The target is the bacterial antirestriction protein ArdA, or possibly one domain of it, and the binder is a nanobody. Every structure and every effect on binding described here is computed, not measured.

Target sequence: MRNHYHATPYDISAPGFSFTDYDDYLAQVRTCRNDHGDPVEEFSLHMVDGDNEVLFNALEISQATLEQWFTDFEPLAGDDLIKAIYLSEYVTGDMADILDWLDEVSIFEGDAEAFIIDYIEDCGLLDDMPENLQHYFDTEAFARSLLLGGDITEVNIMGSTYIVREN

Starting nanobody: EVQLVESGGGLVQTGDSLRLSCAASGSISSLIFMAWFRQAPGKQRELVARVNFDGTTIYADFAKVRFTISRDTAKQTVYLQMSSLRPEDTAVYYCAVLLLSGKYWGQGTQVTVSS

Co-folded model of the target and the binder:
């Protein structure tokens, strides 16, 4: 499904236009004229329909950054989309840093205790323990201590809870 | 990176006491537990005792009466006090530290209990 965008001119006498990709934007911006026939070059940009509007807004995409949005950010999906939203909202405003750091964070969909249970199991961290002794461990208390200490971060992104851990 | 150094092992006689120490260097943030394991020749490594992040202690059945695990948080050191030692306690004793970031083992210290 294609994202739909709108360019709204700052010159109130000029019409805006809708676009779906960068070439479409370039073609239409070049033909935009005000009531006097003068070129209009300055627009604000909005996503009006799309699956990744949260990221578009978090990056504060402008005419200066629109090409990079389509090249590097619009294609992000799944875990990379969530990571990019996290990085843009909590870590950095620099688009190049976000791309470089996508592999530097890990995400888990769920709350902190669910993360700890899953992480311990997936990594086999208690495999050296007898089975009857593997769960004499207060996972809720441990998860809370990690949140308070900042070892993991709990965020809500696009209506879901995620645990973020920096590698 | 965490490095573990055990000390306190040696040759003792049946009935003697011995105290093992394990000092951790480096950061031990996000601690899950510190523990002692042992491995006798030809046997699988087995838990002796552990101390969890909240101070709760857990013992294997053979260790419950005769051994005591403790931790000095300020020194990042875990101890195993062993009493009434028996020849069956002869083993290499290993310190282990489990953090969220990974599991770390010491090189081991030999305990030998003679008849």
């Amino acid at each position: 499904m294609r994202n739909h965008y709108h360019a709204t001119p700052y010159d109130i006498s000029a019409p805006g236009f809708s676009f779906t990709d960068y070439d479409d934007y370039l073609a239409q911006v070049r033909t935009c004229r005000n009531d006097h026939g003068d070129p209009v070059e300055e627009f604000s940009l909005h996503m009006v329909d799309g699956d990744n509007e949260v990221l578009f807004n978090a990056l504060e995409i402008s005419q200066a950054t629109l090409e990079q949005w389509f090249t590097d950010f619009e294609p992000l999906a799944g875990d990379d989309l969530i990571k990019a939203i996290y990085l843009s909202e909590y870590v950095t405003g620099d688009m190049a840093d976000i791309l470089d750091w996508l592999d530097e964070v890990s995400i888990f969909e769920g709350d902190a205790e669910a993360f700890i249970i899953d992480y311990i199991e997936d990594c086999g961290l208690l495999d050296d323990m007898p089975e009857n002794l593997q769960h004499y461990f207060d996972t809720e208390a441990f998860a809370r201590s990690l949140l308070l200490g900042g070892d993991i971060t709990e965020v809500n992104i696009m209506g879901s809870t995620y645990i973020v851990r920096e590698n | 990176e965490v490095q573990l150094v055990e000390s306190g092992g040696g040759l003792v006689q049946t009935g003697d006491s011995l105290r093992l120490s394990c000092a951790a260097s480096g950061s031990i943030s996000s601690l899950i537990f510190m523990a002692w394991f042992r491995q006798a020749p030809g046997k699988q490594r087995e838990l002796v005792a552990r101390v969890n992040f909240d101070g709760t202690t857990i013992y294997a059945d053979f260790a419950k009466v005769r051994f005591t695990i403790s931790r000095d948080t300020a020194k990042q050191t875990v101890y195993l006090q062993m009493s009434s030692l028996r020849p069956e306690d002869t083993a290499v004793y290993y310190c282990a530290v489990l953090l969220l970031s990974g599991k770390y083992w010491g090189q081991g210290t030999q305990v030998t209990v003679s008849s």

Numbering is sequential along each chain, not by an antibody scheme. The site combines helical residues, including Y119, L133, Y136 and F142, with loops bearing hydrophobic L125, M129 and F137 and acidic D128, D138 and D151. The nanobody meets it with its binding loops (CDR1 to CDR3) and its framework.

## Candidate 1: K103->I

The predicted outcome of K103->I, in CDR3, is a large loss of binding. The lysine lies against target L125 and forms a salt bridge with D128, whereas the variant cannot be placed reliably. A purely nonpolar side chain may be a poor neighbour for this acidic loop.

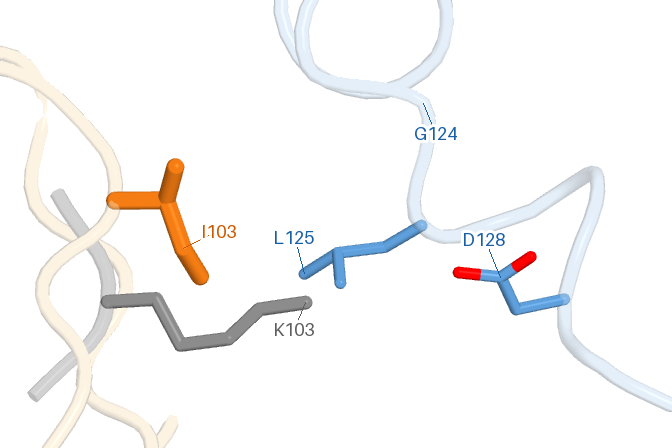
K103->I beside target G124, L125 and D128, with the old side chain gray, the new one orange and target residues blue. Dashes in these pictures mark polar contacts in a single prediction; a bond that most other predictions lack is treated as absent in the text.

## Candidate 2: I32->L, F53->M, L98->S

The I32->L, F53->M, L98->S variant shows sharply reduced predicted binding. These positions, in CDR1, CDR2 and CDR3 respectively, make hydrophobic contacts: I32 and F53 with the target patch around F137 and F142, and L98 with target L125. No dependable complex emerges. Altered shape, a lost ring or the small polar serine could each be responsible.

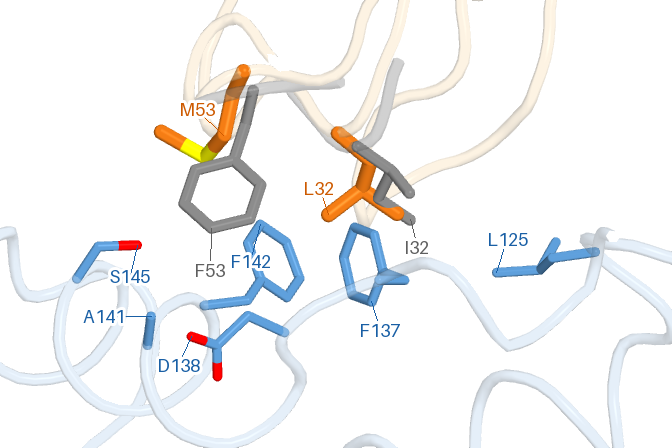
F53->M and I32->L, overlaid on the earlier pose, near target F137, A141 and F142.

## Candidate 3: I28->L, N52->D, T56->R

After I28->L in CDR1 and N52->D and T56->R in CDR2, the binder is predicted to bind tighter. Position 28 has no lasting target contact with either residue. Binder D52 and R50 lack the earlier hydrogen bonds to the target's Y136 backbone, while R56, unlike the threonine, grazes Y136 and D138.

Arginine could suit this acidic neighbourhood, but binder D54 now sits near the like-charged D138, and W105 loses contact with target D128. The contacts do not explain the gain. All three substitutions enter the running best.

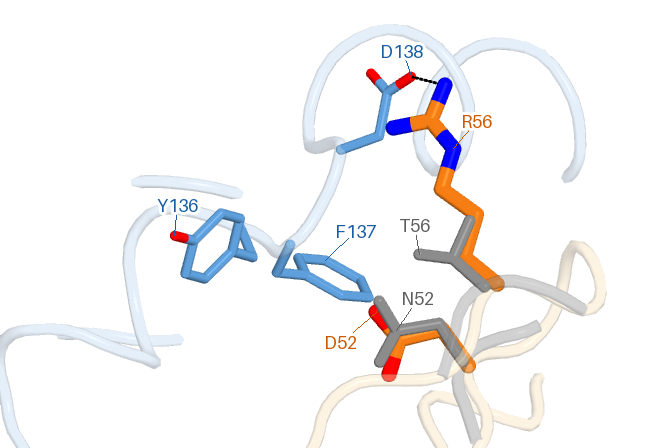
N52->D and T56->R beside target Y136, F137 and D138.

## Candidate 4: L100->K

The computed outcome of L100->K, in CDR3, is a large loss of binding. The leucine rests against target Y119, with which its backbone forms a hydrogen bond. The lysine variant has no reliable pose, plausibly because it brings a charge into largely hydrophobic surroundings.

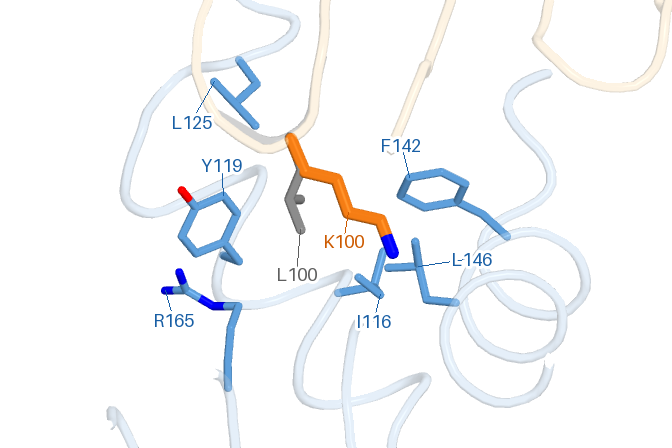
L100->K, overlaid on the earlier pose, near target I116, Y119, F142 and L146.

## Candidate 5: R50->H, D52->S, R56->Y

The R50->H, D52->S, R56->Y variant shows much weaker predicted binding. Within CDR2, R50 lies against target M129 and hydrogen-bonds to the L133 backbone, while D52 and R56 make only glancing contacts. The variant's placement is uncertain. Removing both arginines may hurt against an acidic target, though the substitutions cannot be separated.

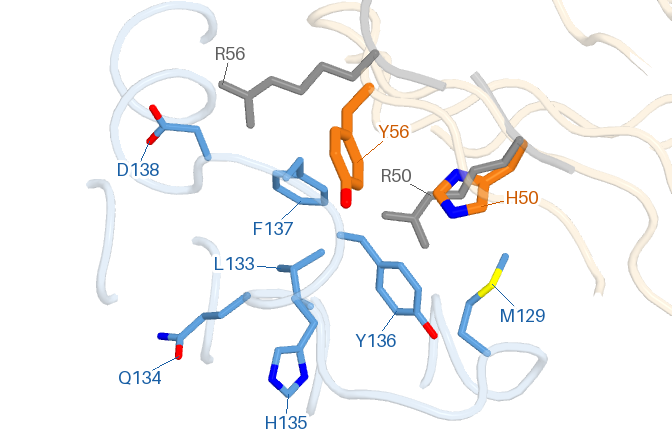
R50->H and R56->Y near target M129, L133, Y136 and D138.

## Candidate 6: F53->Y, I58->V, Y59->R

After F53->Y, I58->V and Y59->R in CDR2, the binder is expected to bind far more loosely. Y53 retains the contacts with target F137, A141 and F142 and adds a hydrogen bond to the F142 backbone. V58 still meets target L133 and Y136, while R59 loses the tyrosine's slight touch on L133. Binder D54 is also no longer close to target D138. These modest changes leave the large loss unexplained.

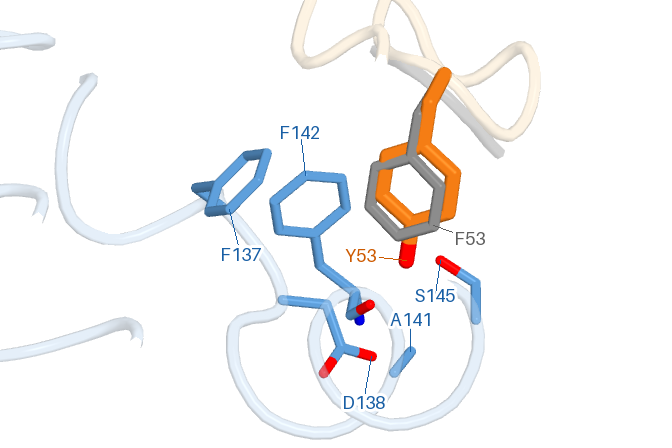
F53->Y beside target F137, A141 and F142.

## Candidate 7: S30->R, L100->M

The predicted outcome of S30->R in CDR1 with L100->M in CDR3 is a large loss of binding. In the running best, S30 hydrogen-bonds to target D151 and L100 contacts Y119; the variant yields no trustworthy pose. Arginine complements aspartate in charge but may be too bulky here, although this pair alone cannot identify the cause.

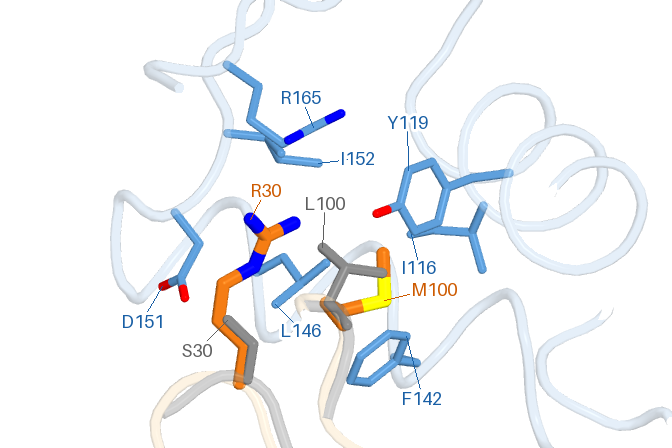
L100->M and S30->R, overlaid on the earlier pose, near target Y119, F142 and D151.

## Candidate 8: S29->Q, F33->M, K103->N

The S29->Q, F33->M, K103->N variant shows essentially unchanged predicted binding. In CDR1, position 29 still only brushes target D151, and position 33 exchanges L126 and M129 for L125 and F137. N103 replaces the salt bridge to target D128 with contact at C123, including a hydrogen bond to its backbone.

Binder I32 also gains target Y119 and I120, and F37 gains L125. The salt bridge thus appears replaceable, at least alongside these new contacts. The substitutions are not retained.

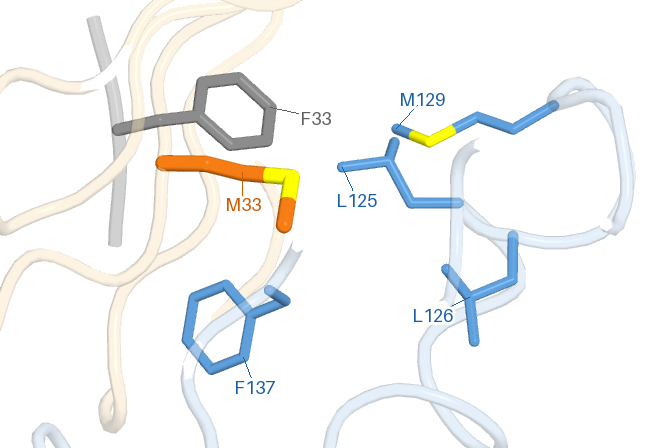
F33->M among target L125, L126, M129 and F137.

## Candidate 9: L98->I

After L98->I in CDR3, the binder is predicted to bind tighter. Both isomers contact target L125, but binder I32 now reaches L125 too, and framework W105 regains target D128. Branching closer to the backbone may let neighbouring side chains settle more snugly against this loop. I98 joins the running best.

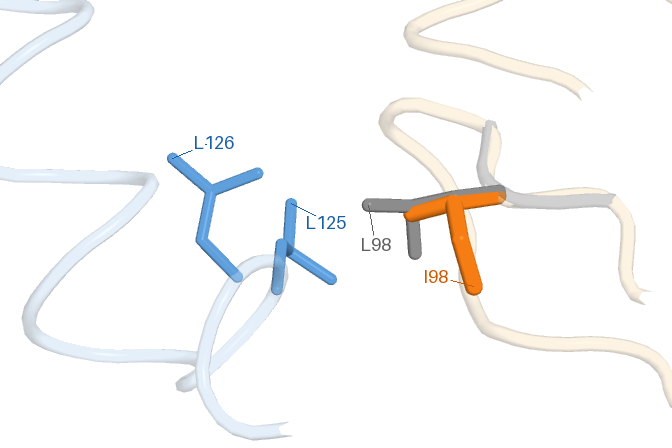
L98->I beside target L125 and L126.

## Candidate 10: I58->V

The computed outcome of I58->V, in CDR2, is no real change in binding. The smaller valine preserves the contacts with target L133 and Y136. Nearby, binder R56 trades a hydrogen bond it has acquired with the Y136 backbone for a salt bridge to D138. This suggests that valine was not the main cause of the loss in candidate 6. The running best keeps I58.

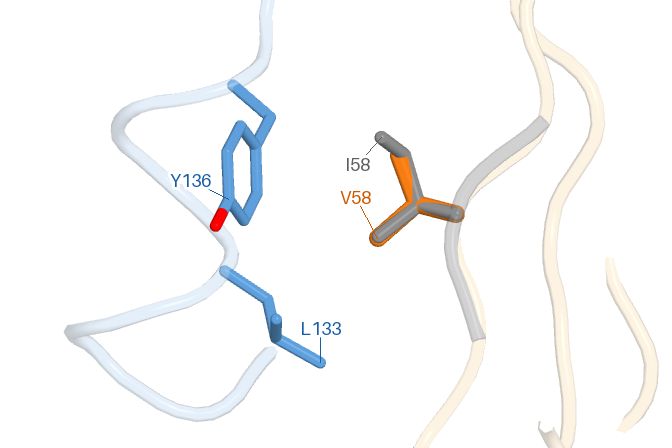
I58->V beside target L133 and Y136.

## Candidate 11: I58->V, K103->P

The I58->V, K103->P variant shows greatly reduced predicted binding. It adopts a different pose, in which V58 has no steady partner and P103 lies against target M129. Gone are the lysine's contact with L125, salt bridge to D128 and hydrogen bond to the G124 backbone. Since valine alone is neutral, proline is the likely cause: it offers no polar side chain and constrains the CDR3 backbone.

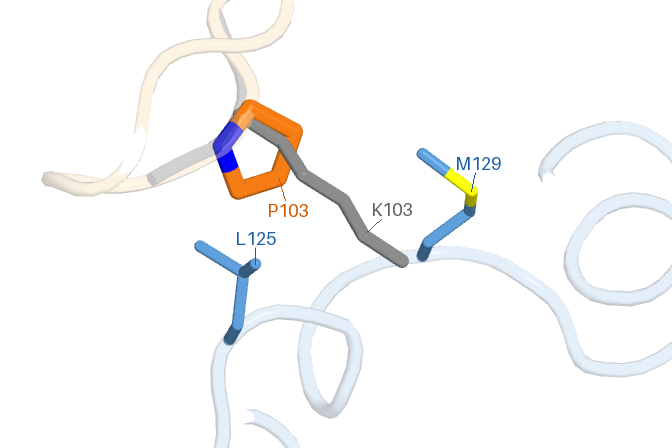
K103->P near target L125 and M129, with the old binder overlaid on the new pose.

## Candidate 12: F33->L, L100->M

After F33->L in CDR1 and L100->M in CDR3, the binder is expected to bind tighter. L33 keeps target M129 but releases L126. M100 preserves the contact and backbone hydrogen bond with target Y119 and extends to F115, I116, F142 and L146.

Flexible, nonpolar methionine plausibly fills this pocket better, although the gain belongs to the pair. The result also casts suspicion on S30->R in candidate 7, albeit in a different background. Both substitutions enter the running best.

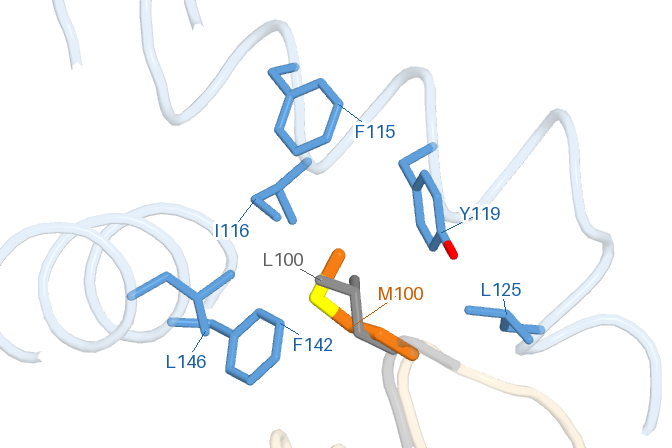
L100->M among target F115, I116, Y119, F142 and L146.

## Candidate 13: I32->A, Y59->R, K103->R

The predicted outcome of I32->A, Y59->R and K103->R is a large loss of binding. Alanine removes most of the side chain that meets target F137 and F142. Y59 only skims target L133, and arginine at 103 keeps the charge that pairs with D128. Lost hydrophobic contact is a plausible cause, but no reliable pose is available to check it.

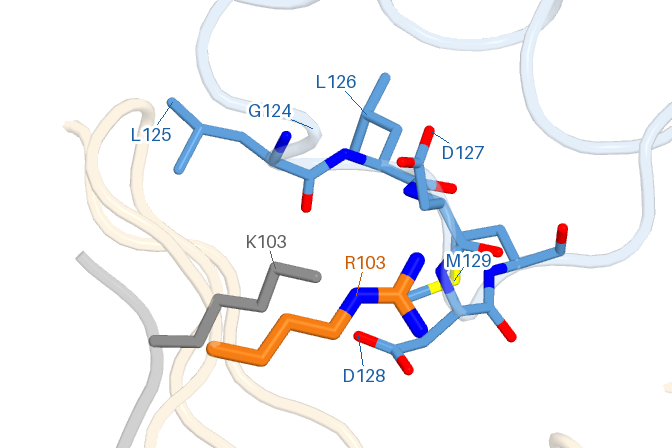
K103->R, overlaid on the earlier pose, near target G124, L125 and D128.

## Candidate 14: I32->S, L33->I, F53->Y

The I32->S, L33->I, F53->Y variant shows far weaker predicted binding. Binder I32 and F53 cover target F137 and F142, and L33 meets M129; the variant cannot be positioned with confidence. Adding hydroxyl groups at this hydrophobic patch may be costly, as may the altered branching at 33.

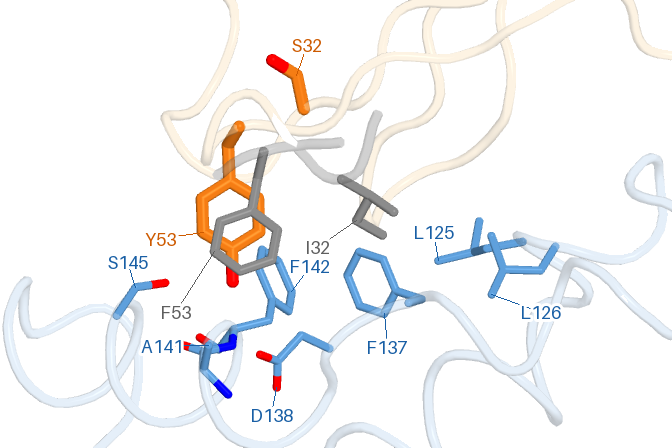
F53->Y and I32->S, overlaid on the earlier pose, near target F137, A141 and F142.

## Candidate 15: D52->S, F53->Y

After D52->S and F53->Y in CDR2, the binder is predicted to bind much more loosely. D52 only grazes target Y136 and F137, whereas F53 sits against F137, A141 and F142. No convincing complex results. Both substitutions recur in variants with large predicted losses, but neither is tested alone.

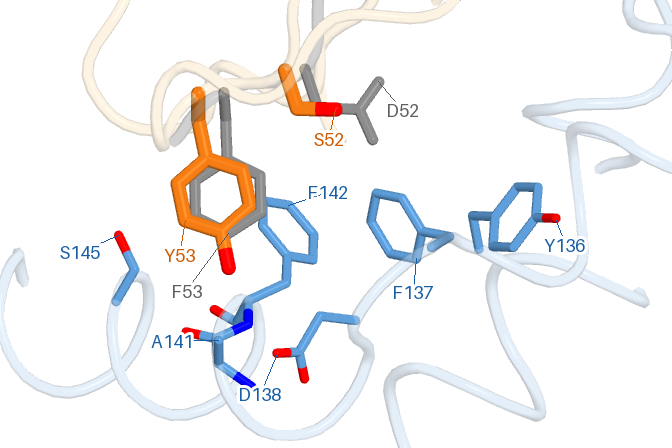
F53->Y and D52->S near target Y136, F137, A141 and F142.

## The final design

Candidate 12 is the best overall, with a confidently modelled interface and far better predicted binding than the start. It carries I28->L, F33->L, N52->D, T56->R, L98->I and L100->M.

Final sequence: EVQLVESGGGLVQTGDSLRLSCAASGSLSSLILMAWFRQAPGKQRELVARVDFDGRTIYADFAKVRFTISRDTAKQTVYLQMSSLRPEDTAVYYCAVILMSGKYWGQGTQVTVSS

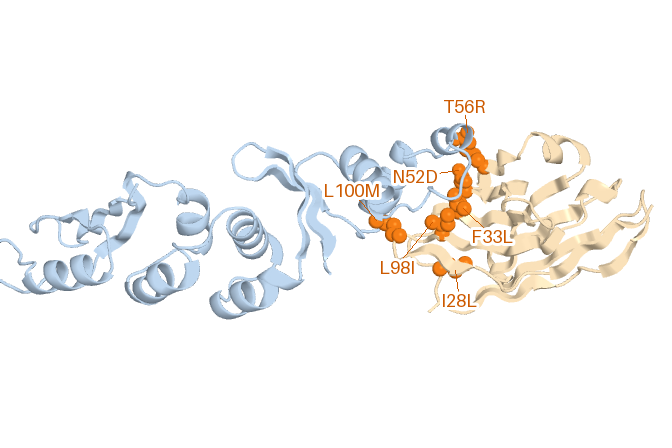
The final complex, with the target pale blue, the binder pale orange and side chains that differ from the start as orange spheres.

## What the target wants from a binder

The predictions favor a hydrophobic core: binder I32 and F53 against target F137 and F142, I98 against L125, and M100 in the pocket around Y119. Binder L33, F37 and L47 cover target M129, while isoleucine or valine at 58 serves for L133 and Y136.

Around this core, they favor polar partners: binder S30 for target D151, R45 and K103 for D128, and R50 and R56 for the backbone at L133 and Y136. Asparagine at 103 is tolerated in one combination.

The clearest choices to avoid are lysine at 100 and isoleucine or, probably, proline at 103. Replacing I32 or F53, or introducing R30, S52 or R59, also accompanies large predicted losses, but only in combinations, so those cautions are less certain.